The target is a bacterial DUF5678 domain-containing protein.

Target sequence: MYKTKFSNDEYFRKNFTELVNKYGGLWIAIAGGKKVMVGPKHMLSEMFKKARKKFPGDTPLISPIPKKEEIQCIL

Starting antibody Fv, numbered sequentially along each chain: VH: EVQLVESGGGLVQPGRSLRLSCAASGFTLSSLSMHWVRQVPGKGLEWVSGITRGGFLAGYVKSVKGRFTISRDNAKNSLYLQMNSLRAEDTALYYCVKIFLDPETLRPFGSWGQGTLVTVSS VL: DIQMTQSPSTLSASVGDRVTITCRASQSVSYGLAWYQQKPGKAPKFLIYKDGSLQRGTPSRFSGSGDGTEFSLTISSLQPDDFATYYCLESGFVSLTFGQGTKVEIK

Backbone model:
Amino acid sequence: MYKTKFSNDEYFRKNFTELVNKYGGLWIAIAGGKKVMVGPKHMLSEMFKKARKKFPGDTPLISPIPKKEEIQCIL
Amino acid sequence: EVQLVESGGGLVQPGRSLRLSCAASGFTLSSLSMHWVRQVPGKGLEWVSGITRGGFLAGYVKSVKGRFTISRDNAKNSLYLQMNSLRAEDTALYYCVKIFLDPETLRPFGSWGQGTLVTVSS
Amino acid sequence: DIQMTQSPSTLSASVGDRVTITCRASQSVSYGLAWYQQKPGKAPKFLIYKDGSLQRGTPSRFSGSGDGTEFSLTISSLQPDDFATYYCLESGFVSLTFGQGTKVEIK
């Protein structure tokens, strides 16, 4: 079982503020409850493949990381 | 393919509440977000509310903030909109929209339900 | 907030015409600006990405172009099935932004 005490969605939720501050405007691949790779949109295929290879029993979470200004007026 | 079916619409008086539901099926794609979008007949589309895949962040158009609450139940593949203190201007066809990542192109793709009608009238 | 300005609001055309619909964003779009087609009594349906990437089943007479803040949808030879309302849509992280729509009517 490749799941940790944090699911992929829980990792993203718990680390969201830090990810926005550090990596706003990029994308993240999360698997095994951990950050596998952060990168620009054109790297998504590589990021997905890396997450699948590192955690083959898990379905990776792929998500954009918004810039702070993109979410500030909605919150 | 992705299928979305809305329900819970109806005719209600101003000040009353309704709860809309959206049942999602056929999903094999990575989910990004889900939304409620409304349309007054003969008029354009208006985004009402959205929620992240994990349910931890939600947004609302200004006119419904404080009155409407979006939620999702991932175990049931369902999206909800609790609409309180309804007003005549909330009358519209309400669509469920799911944004997901196409596994081949890795580009966002939106799928729409057929809508559920909400009529708020005395 | 990104605001989307779509023009024209209504476009009268004949079968076989070349038509162009424009959409302007108040700031650069970064995720997934796309075009949707809506026929009366039906939900909007995905048509084409801003860069011309087509969904399977979208006729080749539809093309999309633009970058930054200016985007166009072109129908090279209008067909009877193309009389509909078209919307540009930008997907944000937790919100959606629509153009006002363009109704394409028979002349």

All structures and binding effects described here are computed, not measured.

## Heavy-chain Leu106Ile

Leu106, in CDR-H3, rests against the target's Leu44 and Ser45. The Leu106Ile mutant is predicted to bind about as well as the starting design, which remains the reference. Isoleucine also reaches the target's Phe48, but heavy-chain Leu101 loses the target's Trp27, perhaps cancelling the gain.

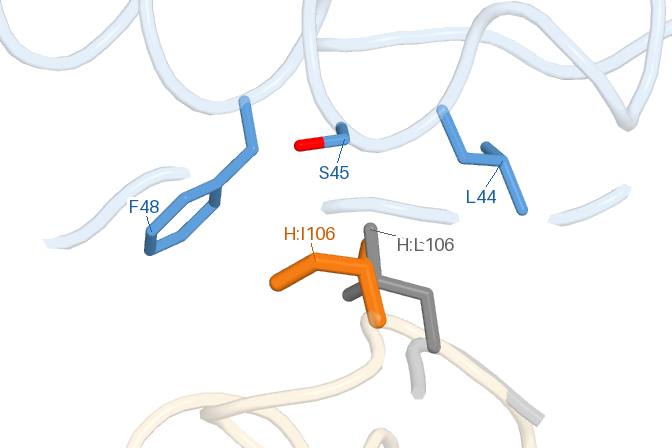
Heavy-chain Leu106Ile (old side chain gray, new orange) with target Leu44, Ser45 and Phe48 (blue). The close-ups each come from a single predicted structure, whose polar contacts are dashed; the text goes by what most predictions agree on, which may be fewer bonds.

## Light-chain Val29Phe

Val29, in CDR-L1, has no consistent contact with the target. Swapping in phenylalanine gives a stronger predicted binder, which becomes the reference. The larger side chain reaches the target's Glu70. That may help, even though heavy-chain Arg107 now sits near the target's similarly charged Lys41.

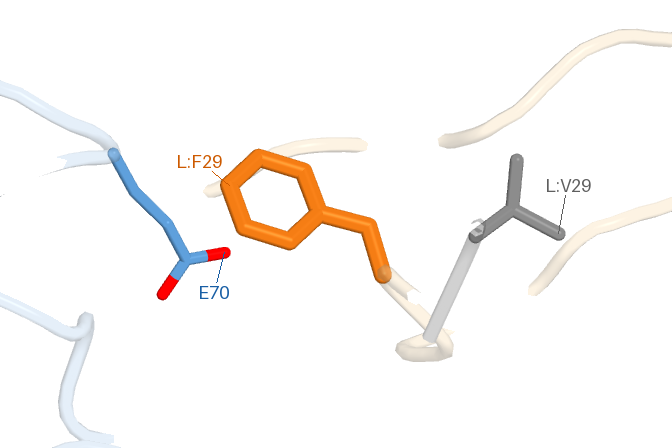
Light-chain Val29Phe with target Glu70.

## Light-chain Phe93Tyr

Phe93, in CDR-L3, nestles against the target's Phe12, Phe16 and Pro66. If tyrosine is introduced, predicted binding weakens. The ring gains the target's Pro64 and Ile71 but loses Phe12, and light-chain Tyr31 loses its backbone hydrogen bond to the target's Lys41. A hydroxyl probably fits poorly in this nonpolar patch.

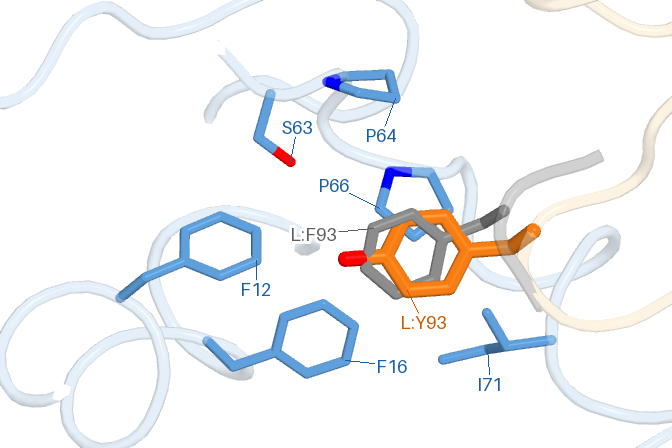
Light-chain Phe93Tyr with target Phe12, Phe16, Pro64, Pro66 and Ile71.

## Heavy-chain Leu29Ser

Leu29, in CDR-H1, only grazes the target's Thr59. Leu29Ser appears inconsequential for predicted binding and is not kept. Serine brushes the same residue, suggesting that little depends on this side chain.

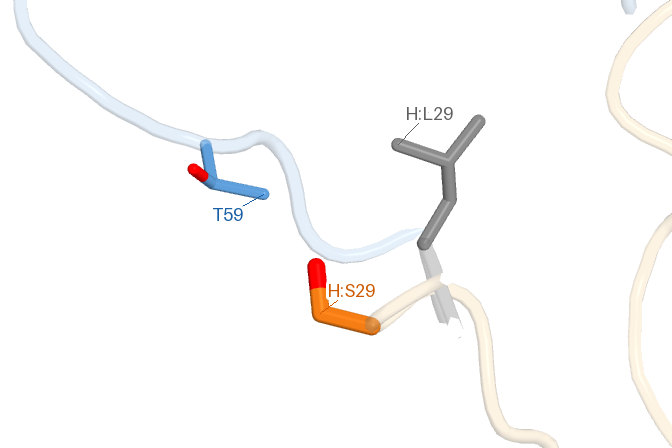
Heavy-chain Leu29Ser with target Thr59.

## Heavy-chain Phe56Asp

Phe56, in CDR-H2, lies across Phe12, Arg13 and Phe16 on a target helix. As far as predicted binding goes, Phe56Asp is severely detrimental, and the complex can no longer be modelled reliably. Aspartate might pair with Arg13 in principle, but a short, charged side chain likely cannot replace a ring against two phenylalanines.

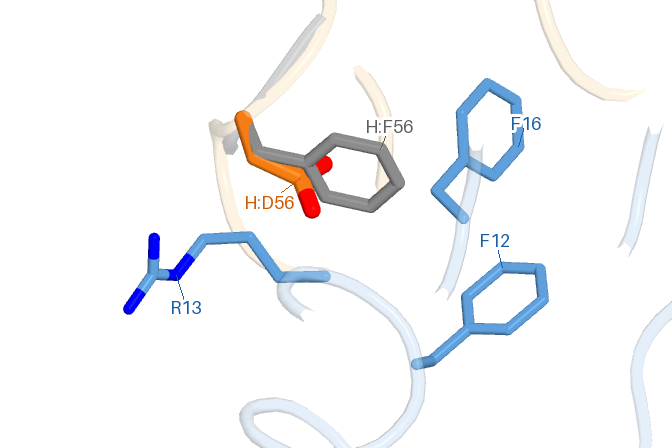
Heavy-chain Phe56Asp laid onto the earlier design's pose, with target Phe12, Arg13 and Phe16.

## Heavy-chain Phe56Gln with light-chain Phe29Asp/Tyr31Pro

Heavy-chain Phe56 covers that same helix, and light-chain Phe29 touches the target's Glu70. Light-chain Tyr31 contacts the target's Pro64 and Glu70, hydrogen-bonds to Glu70, and makes a backbone hydrogen bond to Lys41.

The combination badly hurts predicted binding, leaving no dependable binding mode. It removes three aromatic rings and may put a negative charge near Glu70, so no substitution can be singled out.

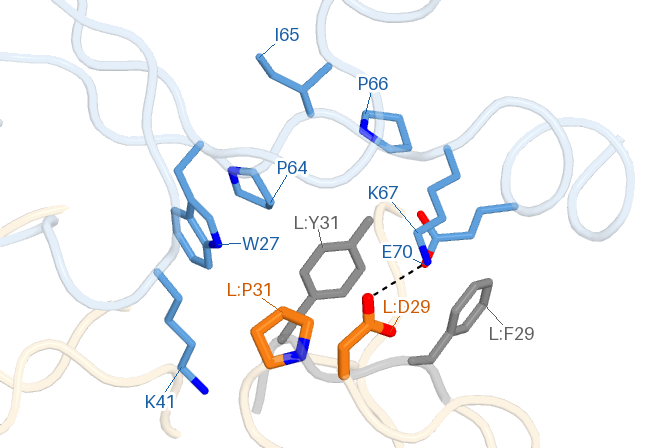
Light-chain Phe29Asp/Tyr31Pro with target residues including Lys41, Pro64 and Glu70.

## Heavy-chain Ser30Asn

Ser30, in CDR-H1, makes no lasting target contact. According to the prediction, Ser30Asn binds better, and it becomes the reference. Asparagine touches the target's Ile62 and hydrogen-bonds to its backbone, probably because the longer side chain can reach that strand. Heavy-chain Lys65 also gains a hydrogen bond to the backbone of the target's Leu75, and heavy-chain Arg107 no longer sits close to Lys41.

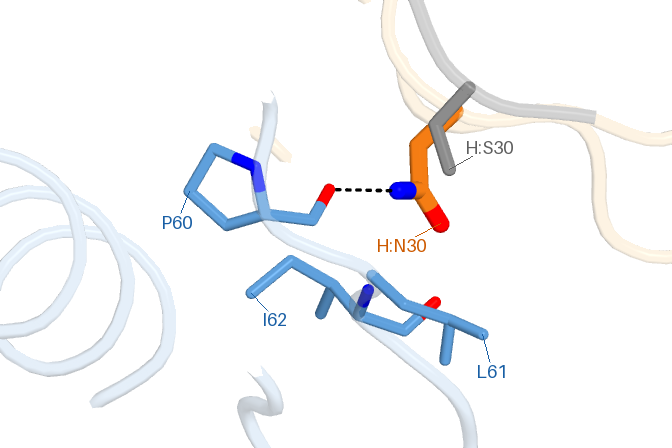
Heavy-chain Ser30Asn with target Pro60, Leu61 and Ile62.

## Heavy-chain Ala58Thr/Leu101Thr with light-chain Ser30Ile

Heavy-chain Leu101, in CDR-H3, sits against the target's Trp27 and Ile62. Heavy-chain Ala58 has no regular contact, and light-chain Ser30 skims the target's Lys41. These swaps leave a weaker predicted binder.

Light-chain Ile30 gains the target's Gly25 and Pro64 and a backbone hydrogen bond to Lys41, while heavy-chain Thr58 brushes Ile74. Heavy-chain Thr101, however, only grazes Trp27. That lost hydrophobic packing is a plausible cause, though it is not tested alone.

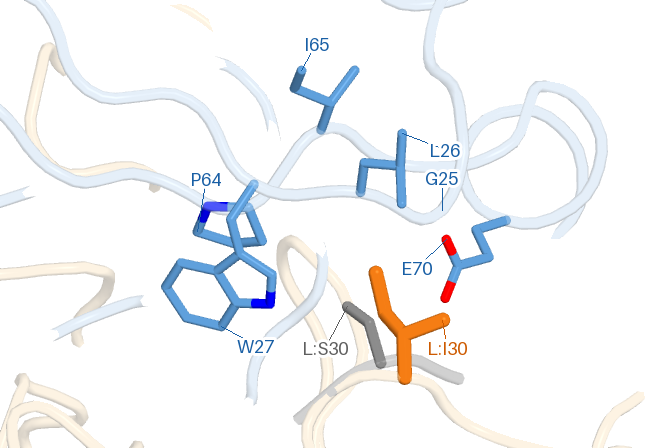
Light-chain Ser30Ile with target residues including Gly25, Trp27 and Pro64.

## Light-chain Gly92Ser

Gly92, in CDR-L3, does not consistently touch the target. With serine here, predicted binding stays about the same, and the reference stands. Serine meets the target's Glu70, but this small contact seems to add little.

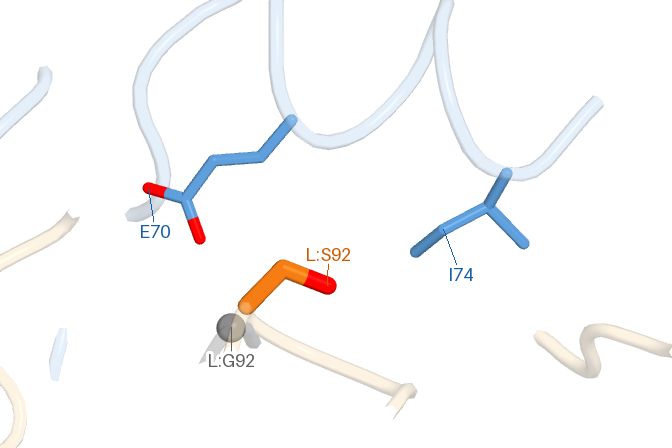
Light-chain Gly92Ser with target Glu70 and Ile74.

## Heavy-chain Phe56Tyr

Phe56 spans the target's Phe12, Arg13 and Phe16. Phe56Tyr appears detrimental to predicted binding. Tyrosine keeps both phenylalanines but loses Arg13, and heavy-chain Arg107 again approaches the target's Lys41. The site seems to prefer a ring with no polar tip.

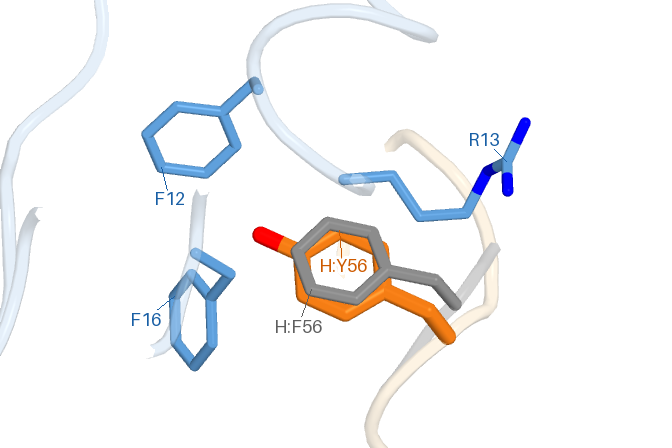
Heavy-chain Phe56Tyr with target Phe12, Arg13 and Phe16.

## Heavy-chain Leu29Tyr/Phe56Met with light-chain Phe29Leu

In the current reference, heavy-chain Leu29 touches the target's Phe48, heavy-chain Phe56 covers Phe12, Arg13 and Phe16, and light-chain Phe29 meets Glu70. For predicted binding, this set is detrimental. Heavy-chain Tyr29 adds the target's Thr59, but Met56 loses Arg13 and light-chain Leu29 loses Glu70. Either missing ring could be responsible.

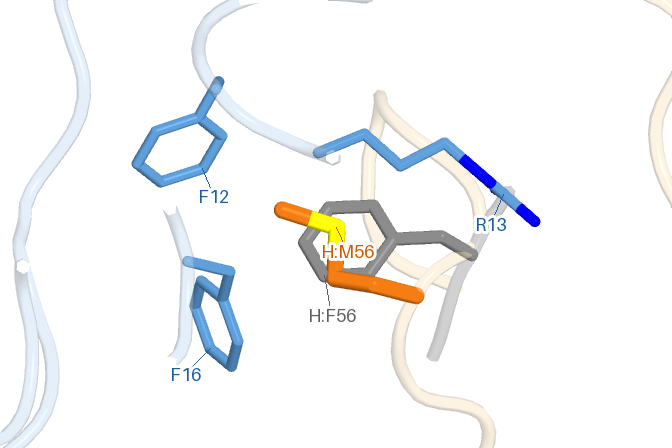
Heavy-chain Phe56Met with target Phe12, Arg13 and Phe16.

## Heavy-chain Gly59Ser with light-chain Ser53Asn/Ser95Thr

Heavy-chain Gly59, in CDR-H2, just brushes the target's Ile74. Light-chain Ser53 (CDR-L2) and Ser95 (CDR-L3) have no stable contacts. The change helps predicted binding, and all three substitutions enter the reference.

Heavy-chain Ser59 now rests against Ile74, while neither new light-chain residue engages the target. Filling the space beside Ile74 is a possible explanation, but the three effects cannot be separated.

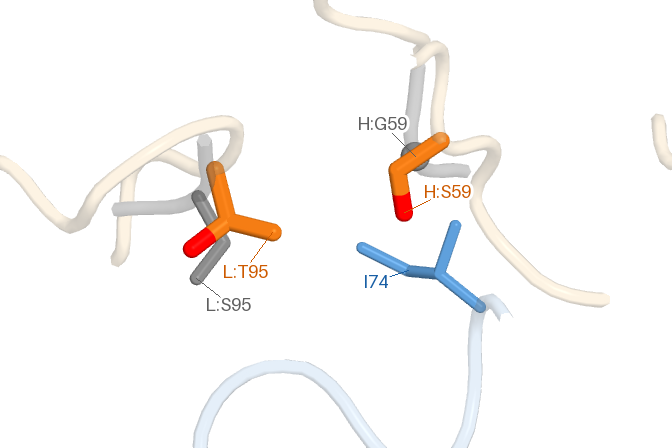
Heavy-chain Gly59Ser and light-chain Ser95Thr with target Ile74.

## Light-chain Phe93Ile

Phe93 now contacts the target's Phe12, Phe16, Pro64 and Pro66 and makes a backbone hydrogen bond to Glu70. The Phe93Ile mutant is predicted to bind far worse. Isoleucine loses Pro64 and the hydrogen bond while keeping the other contacts. Being hydrophobic is apparently not enough, and the ring's size and flat shape probably matter.

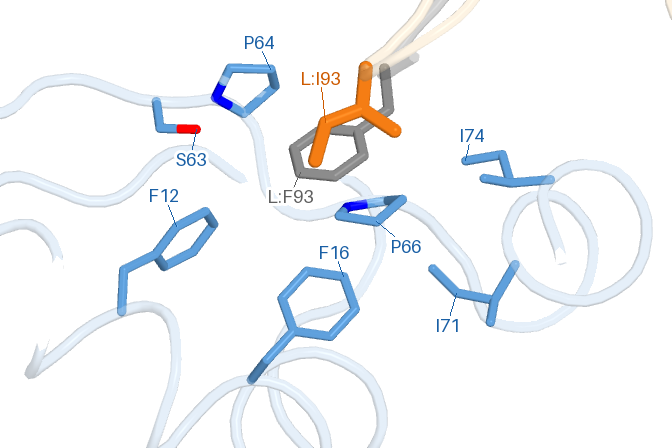
Light-chain Phe93Ile with target residues including Phe12, Phe16, Pro64 and Pro66.

## Heavy-chain Leu29Asp

Leu29 leans on the target's Phe48. Swapping in aspartate leaves a roughly equal predicted binder, so leucine stays. Aspartate gives up Phe48 and only skims the target's Thr59. As with serine, the tolerance suggests a peripheral position.

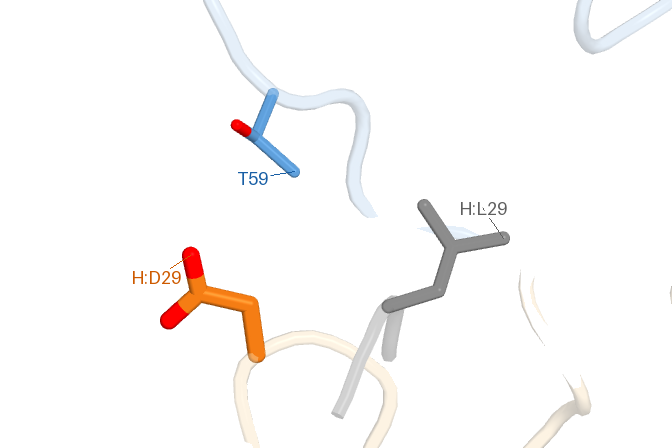
Heavy-chain Leu29Asp with target Thr59, the old binder laid onto the new pose.

## Light-chain Phe93Tyr in the current reference

Phe93 has its contacts with the target's Phe12, Phe16, Pro64 and Pro66, plus the backbone hydrogen bond to Glu70. If tyrosine is introduced in this background, predicted binding again weakens. Phe12 and the hydrogen bond are lost, although heavy-chain Leu32 gains the target's Trp27. Losing Phe12 in both backgrounds suggests that the hydroxyl shifts the ring.

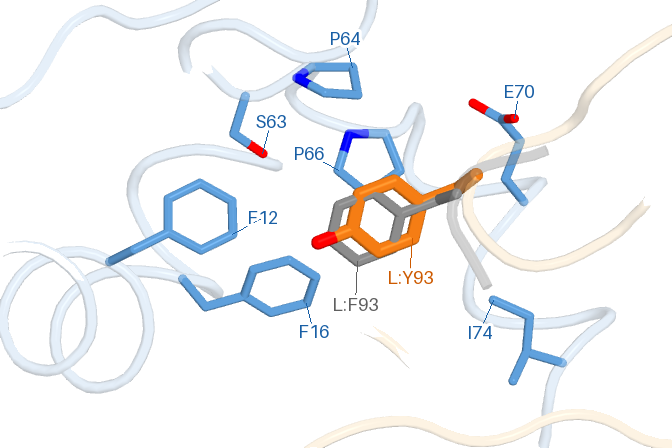
Light-chain Phe93Tyr with target residues including Phe12, Phe16 and Glu70.

## Heavy-chain Leu106Phe/Pro108Leu with light-chain Phe29Tyr

Heavy-chain Leu106 touches the target's Leu44 and Ser45, and heavy-chain Pro108 grazes Trp27. Light-chain Phe29 by now has no persistent contact. The trio appears neutral for predicted binding and is not kept. Heavy-chain Phe106 adds the target's Phe48, Leu108 makes no regular contact, and light-chain Tyr29 reaches Glu70. As with Leu106Ile, reaching Phe48 brings no evident net gain.

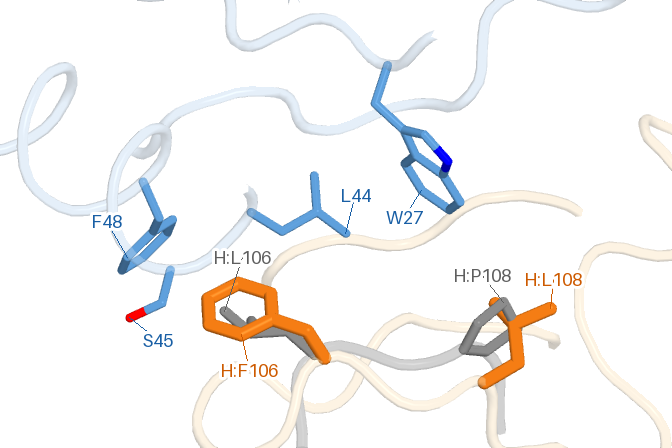
Heavy-chain Leu106Phe/Pro108Leu with target Trp27, Leu44, Ser45 and Phe48.

## Heavy-chain Asn30Trp with light-chain Tyr31His/Phe93Thr

Heavy-chain Asn30 hydrogen-bonds to the backbone of the target's Ile62. Light-chain Tyr31 engages Lys41, Pro64 and Glu70, and light-chain Phe93 fills the patch around Phe12 and Phe16. In the prediction, this combination is highly detrimental, and no trustworthy complex emerges. Given the isoleucine result, losing Phe93 may be enough, but the other two substitutions could contribute.

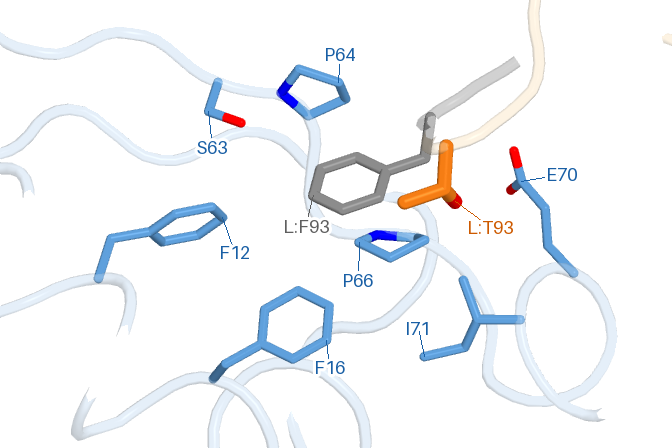
Light-chain Phe93Thr laid onto the earlier design's pose, with target residues including Phe12, Phe16 and Pro64.

## Heavy-chain Gly54Pro

Gly54, in CDR-H2, lightly touches the target's Asp9. The Gly54Pro change hurts predicted binding. Proline makes fuller contact with Asp9, but heavy-chain Leu29 loses the target's Phe48 and light-chain Phe93 loses its backbone hydrogen bond to Glu70. Replacing flexible glycine with rigid proline may distort the loop and shift the binder.

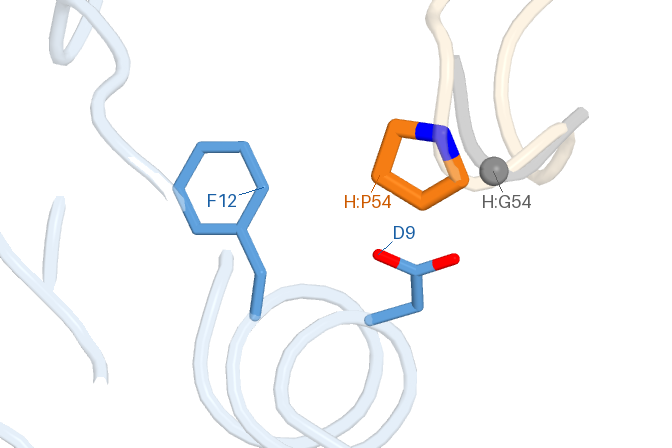
Heavy-chain Gly54Pro with target Asp9 and Phe12.

## What the target wants

The best design carries heavy-chain Ser30Asn/Gly59Ser and light-chain Val29Phe/Ser53Asn/Ser95Thr. It is predicted to bind far better than the starting antibody, with a confidently modelled interface.

Final sequence: VH: EVQLVESGGGLVQPGRSLRLSCAASGFTLNSLSMHWVRQVPGKGLEWVSGITRGGFLASYVKSVKGRFTISRDNAKNSLYLQMNSLRAEDTALYYCVKIFLDPETLRPFGSWGQGTLVTVSS VL: DIQMTQSPSTLSASVGDRVTITCRASQSFSYGLAWYQQKPGKAPKFLIYKDGNLQRGTPSRFSGSGDGTEFSLTISSLQPDDFATYYCLESGFVTLTFGQGTKVEIK

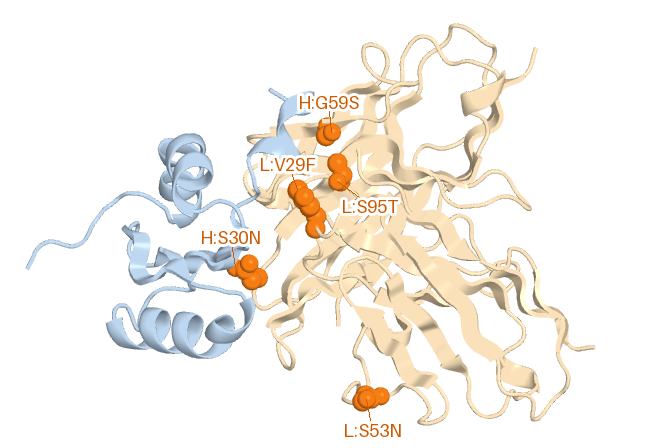
The final complex, with the target pale blue, the binder pale orange and side chains that differ from the start as orange spheres.

Above all, the predictions favor phenylalanine at heavy-chain 56 and light-chain 93, both against the target's Phe12 and Phe16. Every replacement tried at either position gives weaker predicted binding, even tyrosine. They also favor asparagine at heavy-chain 30, for its hydrogen bond to the backbone of the target's Ile62, and phenylalanine over valine at light-chain 29, although its Glu70 contact does not last.

Other features have less direct support. Heavy-chain Leu101 provides hydrophobic packing against the target's Trp27 and Ile62, heavy-chain Ser59 sits by Ile74, and light-chain Tyr31 hydrogen-bonds to Lys41 and Glu70, but each is only changed in combination. Heavy-chain Arg53's salt bridge to the target's Asp9 and light-chain Val94's contact with Ile74 are never tested.

Heavy-chain 29 and light-chain 92 tolerate the small polar residues tried, and heavy-chain 106 accepts other hydrophobic ones. The predictions argue against proline at heavy-chain 54, and against putting smaller, polar or charged side chains in place of the two central phenylalanines.